# Designing a minibinder against a bacterial TlpA family protein disulfide reductase

Target sequence: MKRVANGVLKKLLTCCILTVLLRGTSMPAQSCSTESDPATRTKVGTQMPAFTVTDSDGKTFSLKSQRGKVVVLNFWATWCGPCKYEIPRLEKEIWQRYKSDPNFVMMAIAREQTDKEIVPFQKSSHFSYPIASDPKRSTYGLFAESGIPRSYVVDGDGKILFQTVGYCEGDFDHMKAEIEQALQKPHK

Starting binder: QEPSFTQDEPSPEEQEFFEEFMRQLEELREALEGLGDPELRDEMLDQFYEDGYKQYQELRRRQQQ

Predicted structure:
Amino acid sequence: MKRVANGVLKKLLTCCILTVLLRGTSMPAQSCSTESDPATRTKVGTQMPAFTVTDSDGKTFSLKSQRGKVVVLNFWATWCGPCKYEIPRLEKEIWQRYKSDPNFVMMAIAREQTDKEIVPFQKSSHFSYPIASDPKRSTYGLFAESGIPRSYVVDGDGKILFQTVGYCEGDFDHMKAEIEQALQKPHK
Amino acid sequence: QEPSFTQDEPSPEEQEFFEEFMRQLEELREALEGLGDPELRDEMLDQFYEDGYKQYQELRRRQQQ
């Protein structure tokens, strides 16, 4: 048991160390290829669709009740591969950074799933930002016809400041900058 | 240009990829839990996610053929 456990850890540590040593120089972040997306129903600079969802704690979340705050929305699902790479960044770089700011709100809405699916997944995947289910796709459908993940940054007046289609590192870095900039502005 | 990835339903190959990725991630978390070095744990988890993302990019590239 000790020898087997040490062997697995040794292989994992060796692989990670070699990868770190071979990374070489950092490259500038490149913009993501999201030419046009005919499935998107929303546009930056317009009002976000109104909706209400119930989060996994049974609390009602509505966009109207979040006026005056910067709102981050994420549309995802437990089976979505690209969403899984976004999760640790959403947790560490957004939620943990801003969760105590009274002007910041986040909600991750799971397309076509129920709490039965998403609550156990959140526990096993070790993230803590608020989640809600959208089992009939009725909330997601206001924003897009297909494709997840999708993220939104919304100002205190309900205006879409930034939106993404899919996950890529460059758009995620841009989203982080939009959130920080929006939180520096006076809200009323 | 970095490709942006969306999904509506996973292919069987993608499902197998993510099942294995999640299994290995859990093994790594368990191994790192005993070390008592949070900075090393976080660095190794970040590297594991980054390596997995590069492997996923390659999988998606092959599916485009």
């Amino acid at each position: 048991m000790k020898r087997v456990a040490n062997g697995v850890l040794k292989k994992l540590l060796t692989c990670c160390i070699l990868t770190v040593l071979l990374r070489g120089t950092s490259m500038p972040a490149q913009s993501c290829s999201t030419e046009s997306d005919p499935a998107t129903r929303t546009k930056v600079g317009t009002q976000m669709p109104a909706f209400t969802v119930t989060d996994s704690d049974g609390k009602t979340f509505s966009l109207k009740s979040q006026r005056g705050k910067v709102v981050v929305l994420n549309f995802w699902a437990t089976w979505c591969g690209p969403c899984k790479y976004e999760i640790p960044r959403l947790e560490k770089e957004i939620w943990q950074r801003y969760k105590s700011d009274p002007n910041f709100v986040m909600m991750a809405i799971a397309r076509e799933q129920t709490d039965k699916e998403i609550v156990p997944f959140q526990k096993s995947s070790h993230f803590s930002y608020p989640i809600a289910s959208d089992p009939k796709r009725s909330t997601y459908g206001l924003f897009a016809e297909s494709g997840i993940p999708r993220s939104y940054v919304v100002d205190g007046d309900g205006k879409i400041l930034f939106q993404t289609v899919g996950y890529c590192e460059g758009d995620f870095d841009h989203m982080k900058a939009e959130i920080e900039q929006a939180l520096q502005k006076p809200h009323k | 240009q970095e490709p942006s990835f969306t999904q509506d339903e996973p292919s069987p190959e993608e499902q197998e990829f993510f099942e294995e990725f999640m299994r290995q991630l859990e093994e790594l978390r368990e191994a790192l839990e005993g070390l008592g070095d949070p900075e090393l744990r976080d660095e190794m988890l970040d590297q594991f996610y980054e390596d997995g993302y590069k492997q996923y990019q390659e999988l998606r590239r092959r599916q485009q053929q």

All structures and binding effects here are computed estimates that only experiments could confirm.

Round 1. The binder changes are F5->L/Q7->M. F5 rests on target P82 and pairs its backbone with Y167, while Q7 lies against target W79, C80 and P82 and hydrogen-bonds to the backbones of G81 and I148. As far as predicted binding goes, the pair is highly beneficial, and this design becomes the incumbent. L5 and M7 keep these contacts except the G81 bond. This largely nonpolar patch may suit flexible aliphatic side chains, though neither change can be credited alone.

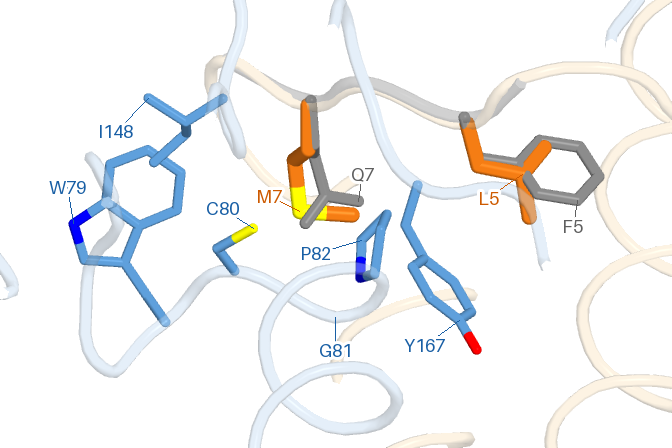
F5->L and Q7->M by target W79, C80, P82 and Y167, with old side chains gray, new ones orange and target residues blue. Each close-up shows one of several predicted models, with close polar atoms joined by dashes; the text follows the consensus of the predictions, so the two can differ.

Round 2. Next comes L5->V/Y53->M. L5 sits on target P82, and Y53, in the binder's second helix, touches target Y85, Y167 and E169. The result is likely a far poorer binder than the incumbent. No reliable complex emerges, so there are no contacts to explain why.

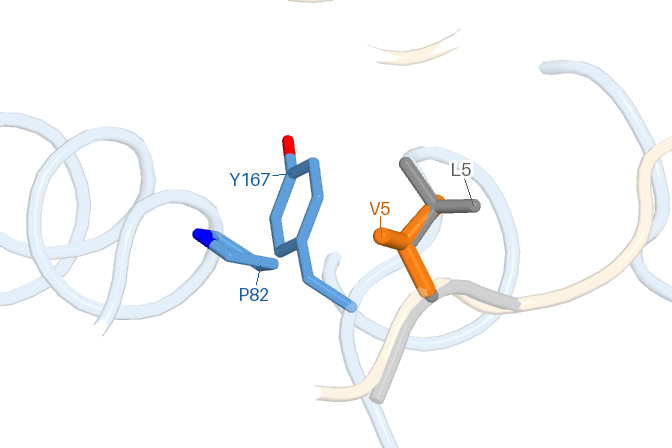
L5->V near target P82 and Y167.

Round 3. The changes are D8->N/M44->Q. In the binder's N-terminal loop, D8 forms a salt bridge with target R111 and contacts S146 and G147; M44 touches target C16. With the incumbent as the baseline, the pair lowers predicted affinity. N8 still hydrogen-bonds to R111 and G147 but loses the charge pairing and S146, while the more polar Q44 finds no lasting partner. Either change could be responsible.

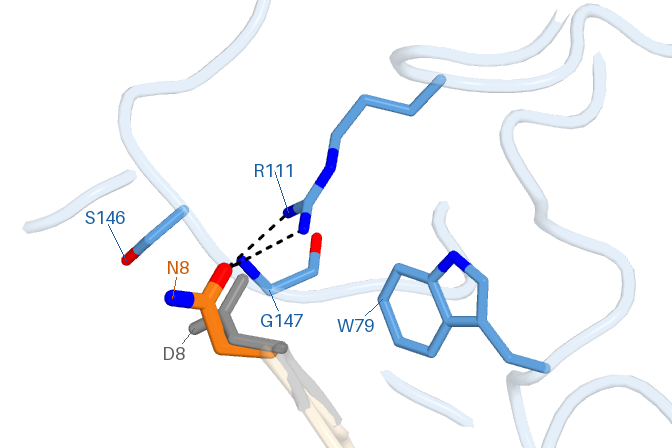
D8->N among target R111, S146 and G147.

Round 4. This round tries F18->W/Q24->E in the binder's first helix. F18 nestles against target G81 and Y85, and Q24 has no stable contact. Predicted affinity worsens sharply. E24 gains a salt bridge with target K11, but W18 trades both former partners for K84. The larger ring probably fits poorly where phenylalanine sat.

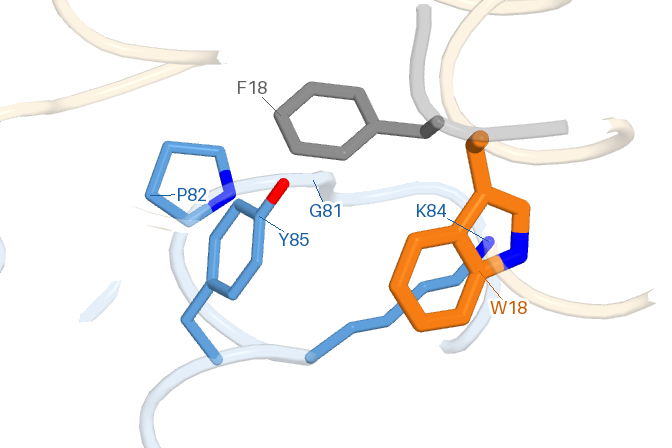
F18->W beside target G81, K84 and Y85.

Round 5. The changes are L5->V/E9->Y. L5 contacts target P82 and Y167, while its loop neighbor E9 only grazes target W79. Versus the incumbent, this design is predicted to bind much worse. V5 keeps its partners, and Y9 leans on W79 and hydrogen-bonds to target E112, yet binder Q1 and E2 lose contacts. Both valine designs have fared badly, hinting that a short, branched side chain is unsuitable at position 5.

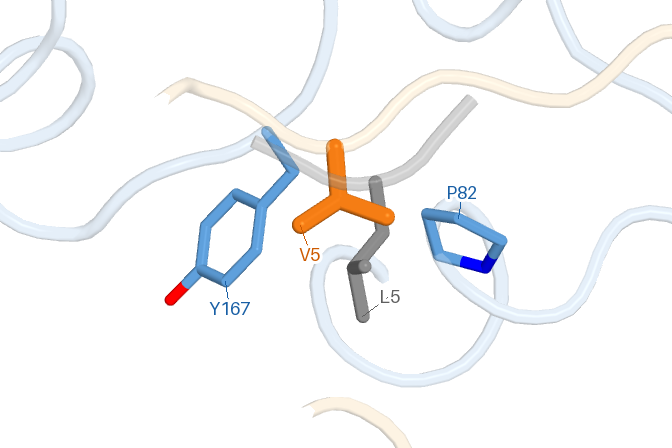
L5->V alongside target P82 and Y167.

Round 6. Next is T6->F/Y53->L. T6 lies along target V165 and G166, and Y53 spans target Y85, Y167 and E169. For predicted binding, the pair is detrimental. F6 finds no new partner despite its bulk, L53 no longer reaches E169, and binder S4 loses target C168. Leucine may cover this surface less well than tyrosine does.

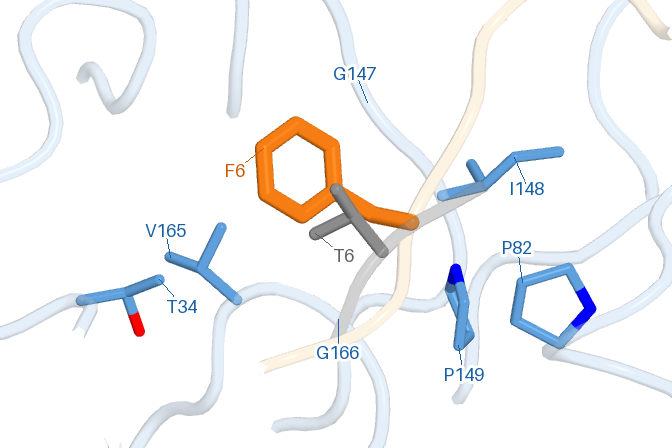
T6->F near target G147, V165 and G166.

Round 7. The changes are D8->E/Y53->I. D8 pairs with target R111, and Y53 again starts against target Y85, Y167 and E169. This is likely a much weaker binder than the incumbent. E8 keeps its contacts and adds a salt bridge to target R137, but I53 holds only Y85. Every replacement of Y53 has accompanied a setback, suggesting that its broad ring matters.

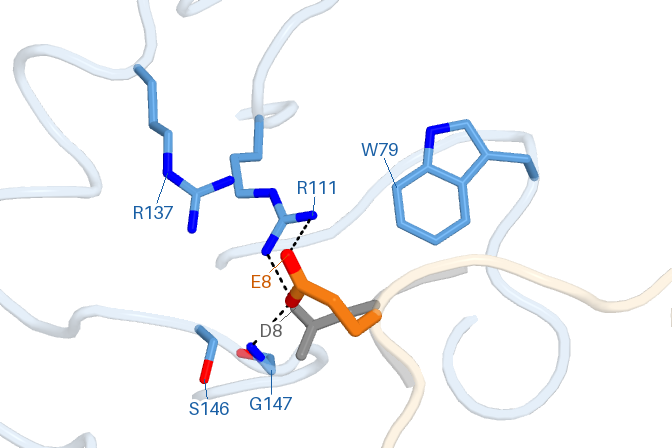
D8->E by target R111, R137 and G147.

Round 8. This round brings P3->E/Y49->N. P3 skims target S33, Y167 and C168, while Y49, in the second helix, rests on target Y85 and P88. Relative to the incumbent, the pair greatly lowers computed affinity. E3 remains peripheral, and N49 exchanges ring packing for a hydrogen bond to the Y85 backbone. Lost nonpolar contact is a plausible cause, as is a looser loop without proline.

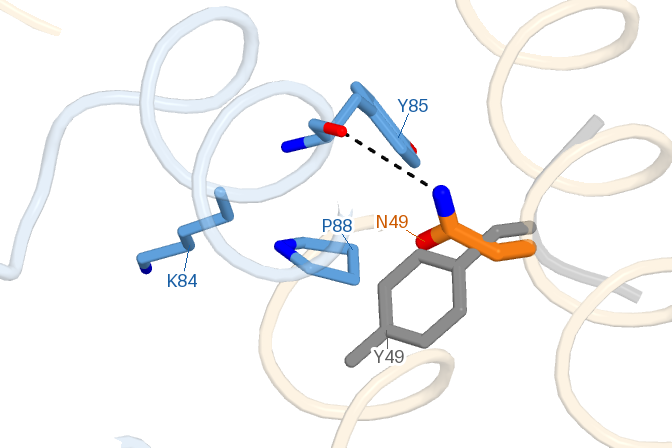
Y49->N beside target Y85 and P88.

Round 9. The changes are E9->N/D46->G. E9 brushes target W79, and D46, in the second helix, forms a salt bridge with target K92. Predicted affinity falls steeply. Neither new residue keeps a partner, and binder E2 and S4 lose contacts around target C168 and E169. Glycine may cost helix stability as well as the salt bridge.

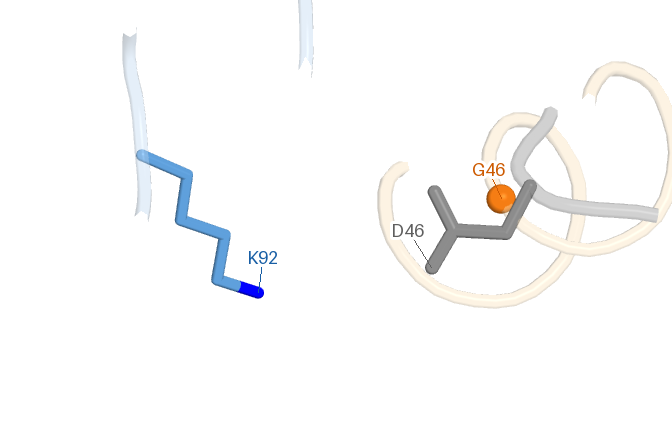
D46->G opposite target K92.

Round 10. Next comes M7->Y/K54->Y. M7 sits against target W79, C80 and P82, and K54 forms a salt bridge with target E169. Against the incumbent, the design is expected to bind far worse. Y7 keeps the same neighbors, but Y54 only grazes target R23, and binder E2 also loses its hold on E169. The missing charge pair or a rigid ring at position 7 could be to blame.

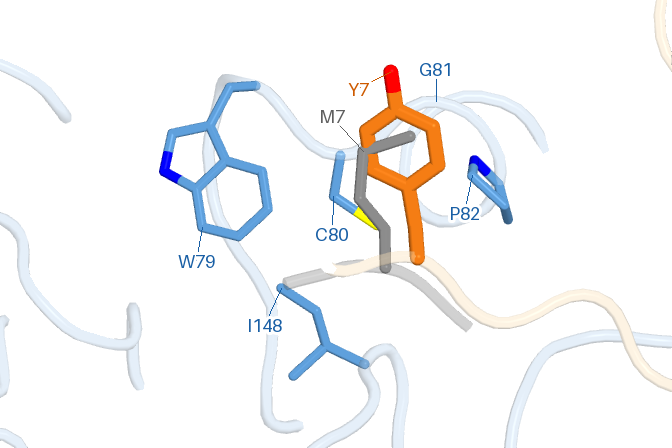
M7->Y among target W79, C80, P82 and I148.

Round 11. The changes are M7->F/R29->H. M7 occupies the patch around target C80, and R29, in the first helix, touches target H126. For predicted binding, the pair is severely detrimental. The complex cannot be modelled with confidence, but a second setback with an aromatic at position 7 suggests that the site prefers a slender side chain.

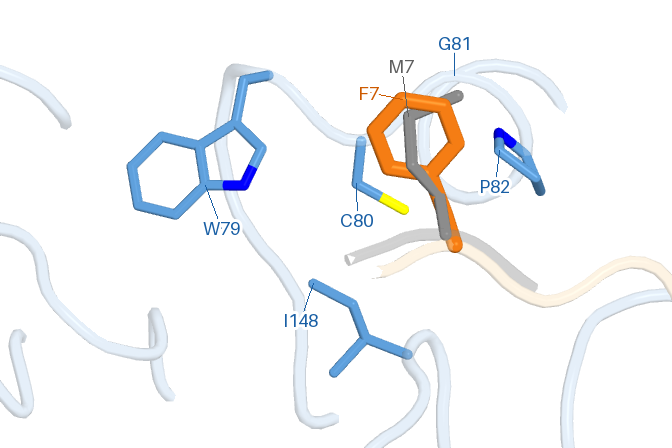
M7->F by target W79, C80 and P82.

Round 12. This round tries P10->M/G52->Y. P10 rests on target W79, and the backbone of G52 hydrogen-bonds to target Y85. The design is likely a far poorer binder than the incumbent. Its placement is too uncertain to give a reason, although tyrosine could well crowd the space that glycine left.

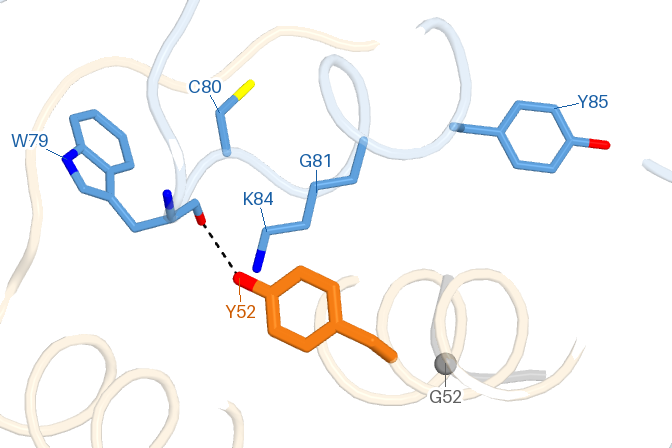
G52->Y near target K84 and Y85.

Round 13. The changes are M22->D/D37->S. M22, in the first helix, touches target K84, while D37, in the loop between the helices, has no regular partner. Taking the incumbent as the baseline, the pair raises predicted affinity and is carried forward. D22 forms a salt bridge with K84, which binder F18 now also touches, although M44 and Y49 each lose a contact. S37 stays out of the interface, so the new charge pair is the likelier explanation.

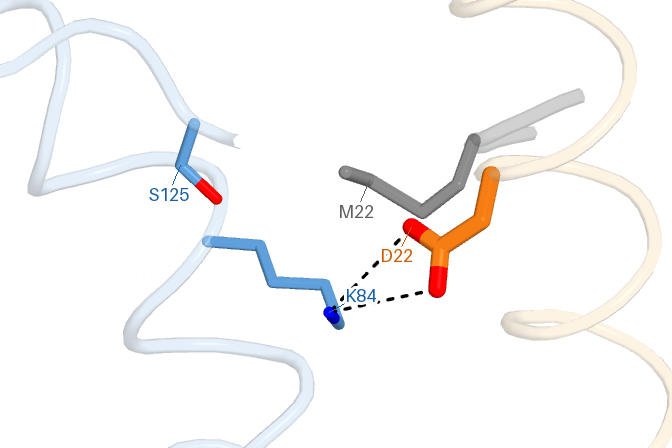
M22->D near target K84 and S125.

Round 14. Next is Q24->E/G52->S. Q24 makes no lasting contact, and G52 meets target Y85 through its backbone. Predicted affinity improves, and this design becomes the incumbent. S52 keeps the backbone bond and adds a side-chain hydrogen bond and packing against Y85, while E24 merely brushes target K11. A small polar side chain seems to fit here. E24 was also present in round 4, which casts further suspicion on W18.

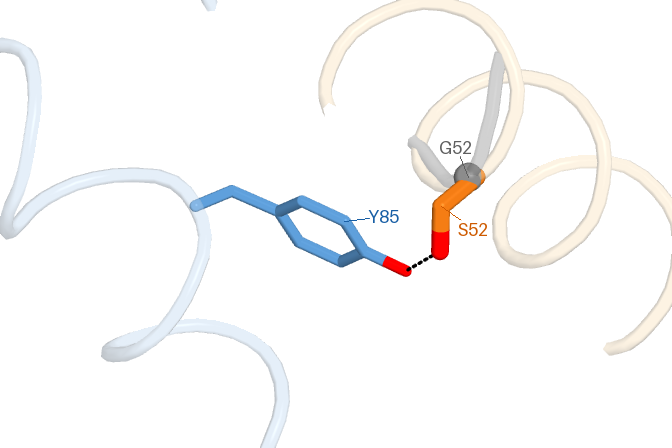
G52->S beside target Y85, with the old binder laid onto the new pose.

Round 15. The changes are D8->T/E24->Q. D8 engages target R111, S146 and G147, and E24 grazes target K11. Versus the incumbent, the design is predicted to bind about equally well, and it is not kept. T8 retains only a backbone bond to R111, and Q24 has no partner. The R111 salt bridge thus appears dispensable, so its loss may not explain round 3, and S52 looks the likelier source of the gain in round 14.

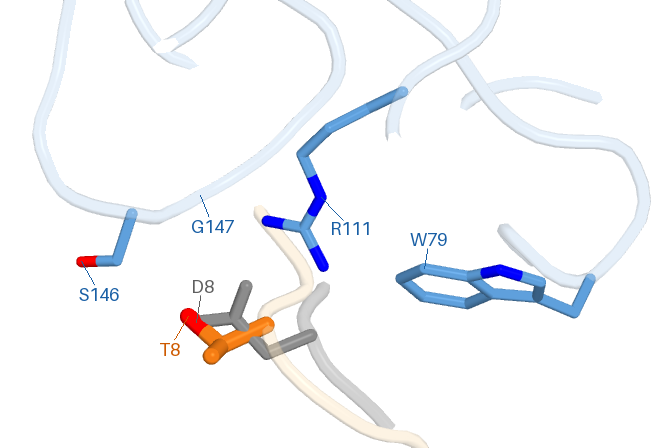
D8->T among target R111, S146 and G147.

Round 16. This round brings Q1->V/L5->M. Q1 skims target S31, C32 and S33, and L5 contacts target P82 and Y167. As far as predicted binding goes, the pair is about neutral, and the incumbent stays. V1 remains peripheral and M5 preserves both contacts, suggesting that methionine can stand in for leucine.

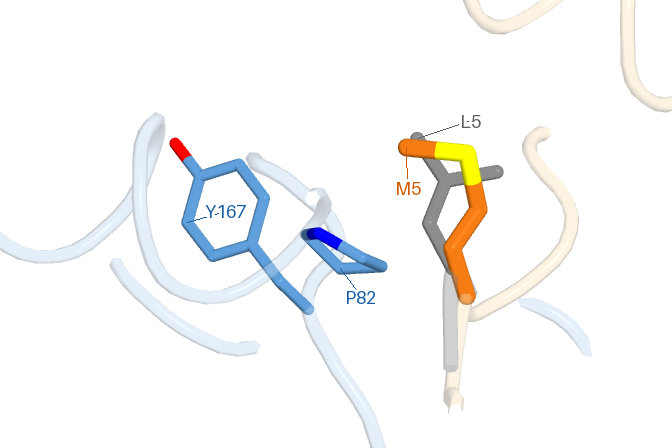
L5->M near target P82 and Y167.

The best design comes from round 14 and carries F5->L/Q7->M/M22->D/Q24->E/D37->S/G52->S. It is predicted to bind far better than the start, with a confidently modelled interface.

Final binder: QEPSLTMDEPSPEEQEFFEEFDRELEELREALEGLGSPELRDEMLDQFYEDSYKQYQELRRRQQQ

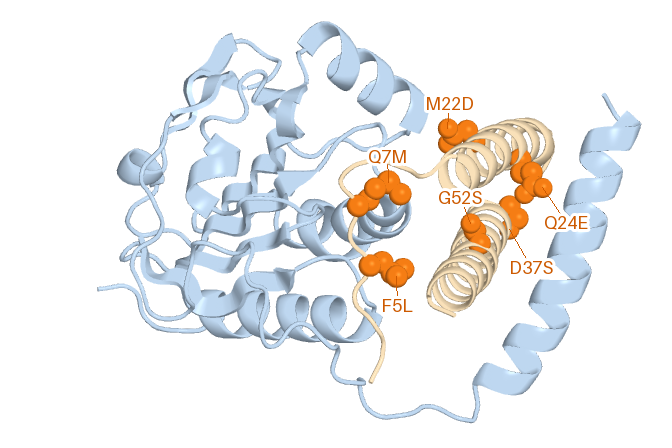
The final complex, with the target pale blue, the binder pale orange and side chains that differ from the start as orange spheres.

The predictions favor a binder whose N-terminal loop pairs its backbone with target I148 and Y167 and covers W79, C80 and P82 with flexible nonpolar side chains: leucine or methionine at position 5, and methionine at 7. On the helices, they favor F18, Y49 and Y53 around target Y85, with a small hydrogen-bonding serine at 52, and the acidic D22 and D46 facing target K84 and K92. Binder positions 1, 8 and 24 appear more tolerant.

Because changes came in pairs, the warnings are inferences. The predictions argue against valine at binder position 5, aromatics at 7, bulkier side chains at 18 or 52, and giving up the rings at 49 and 53 or the charges at 46 and 54. An added salt bridge does not guarantee a predicted gain, particularly when packing around target Y85 and Y167 is lost alongside it.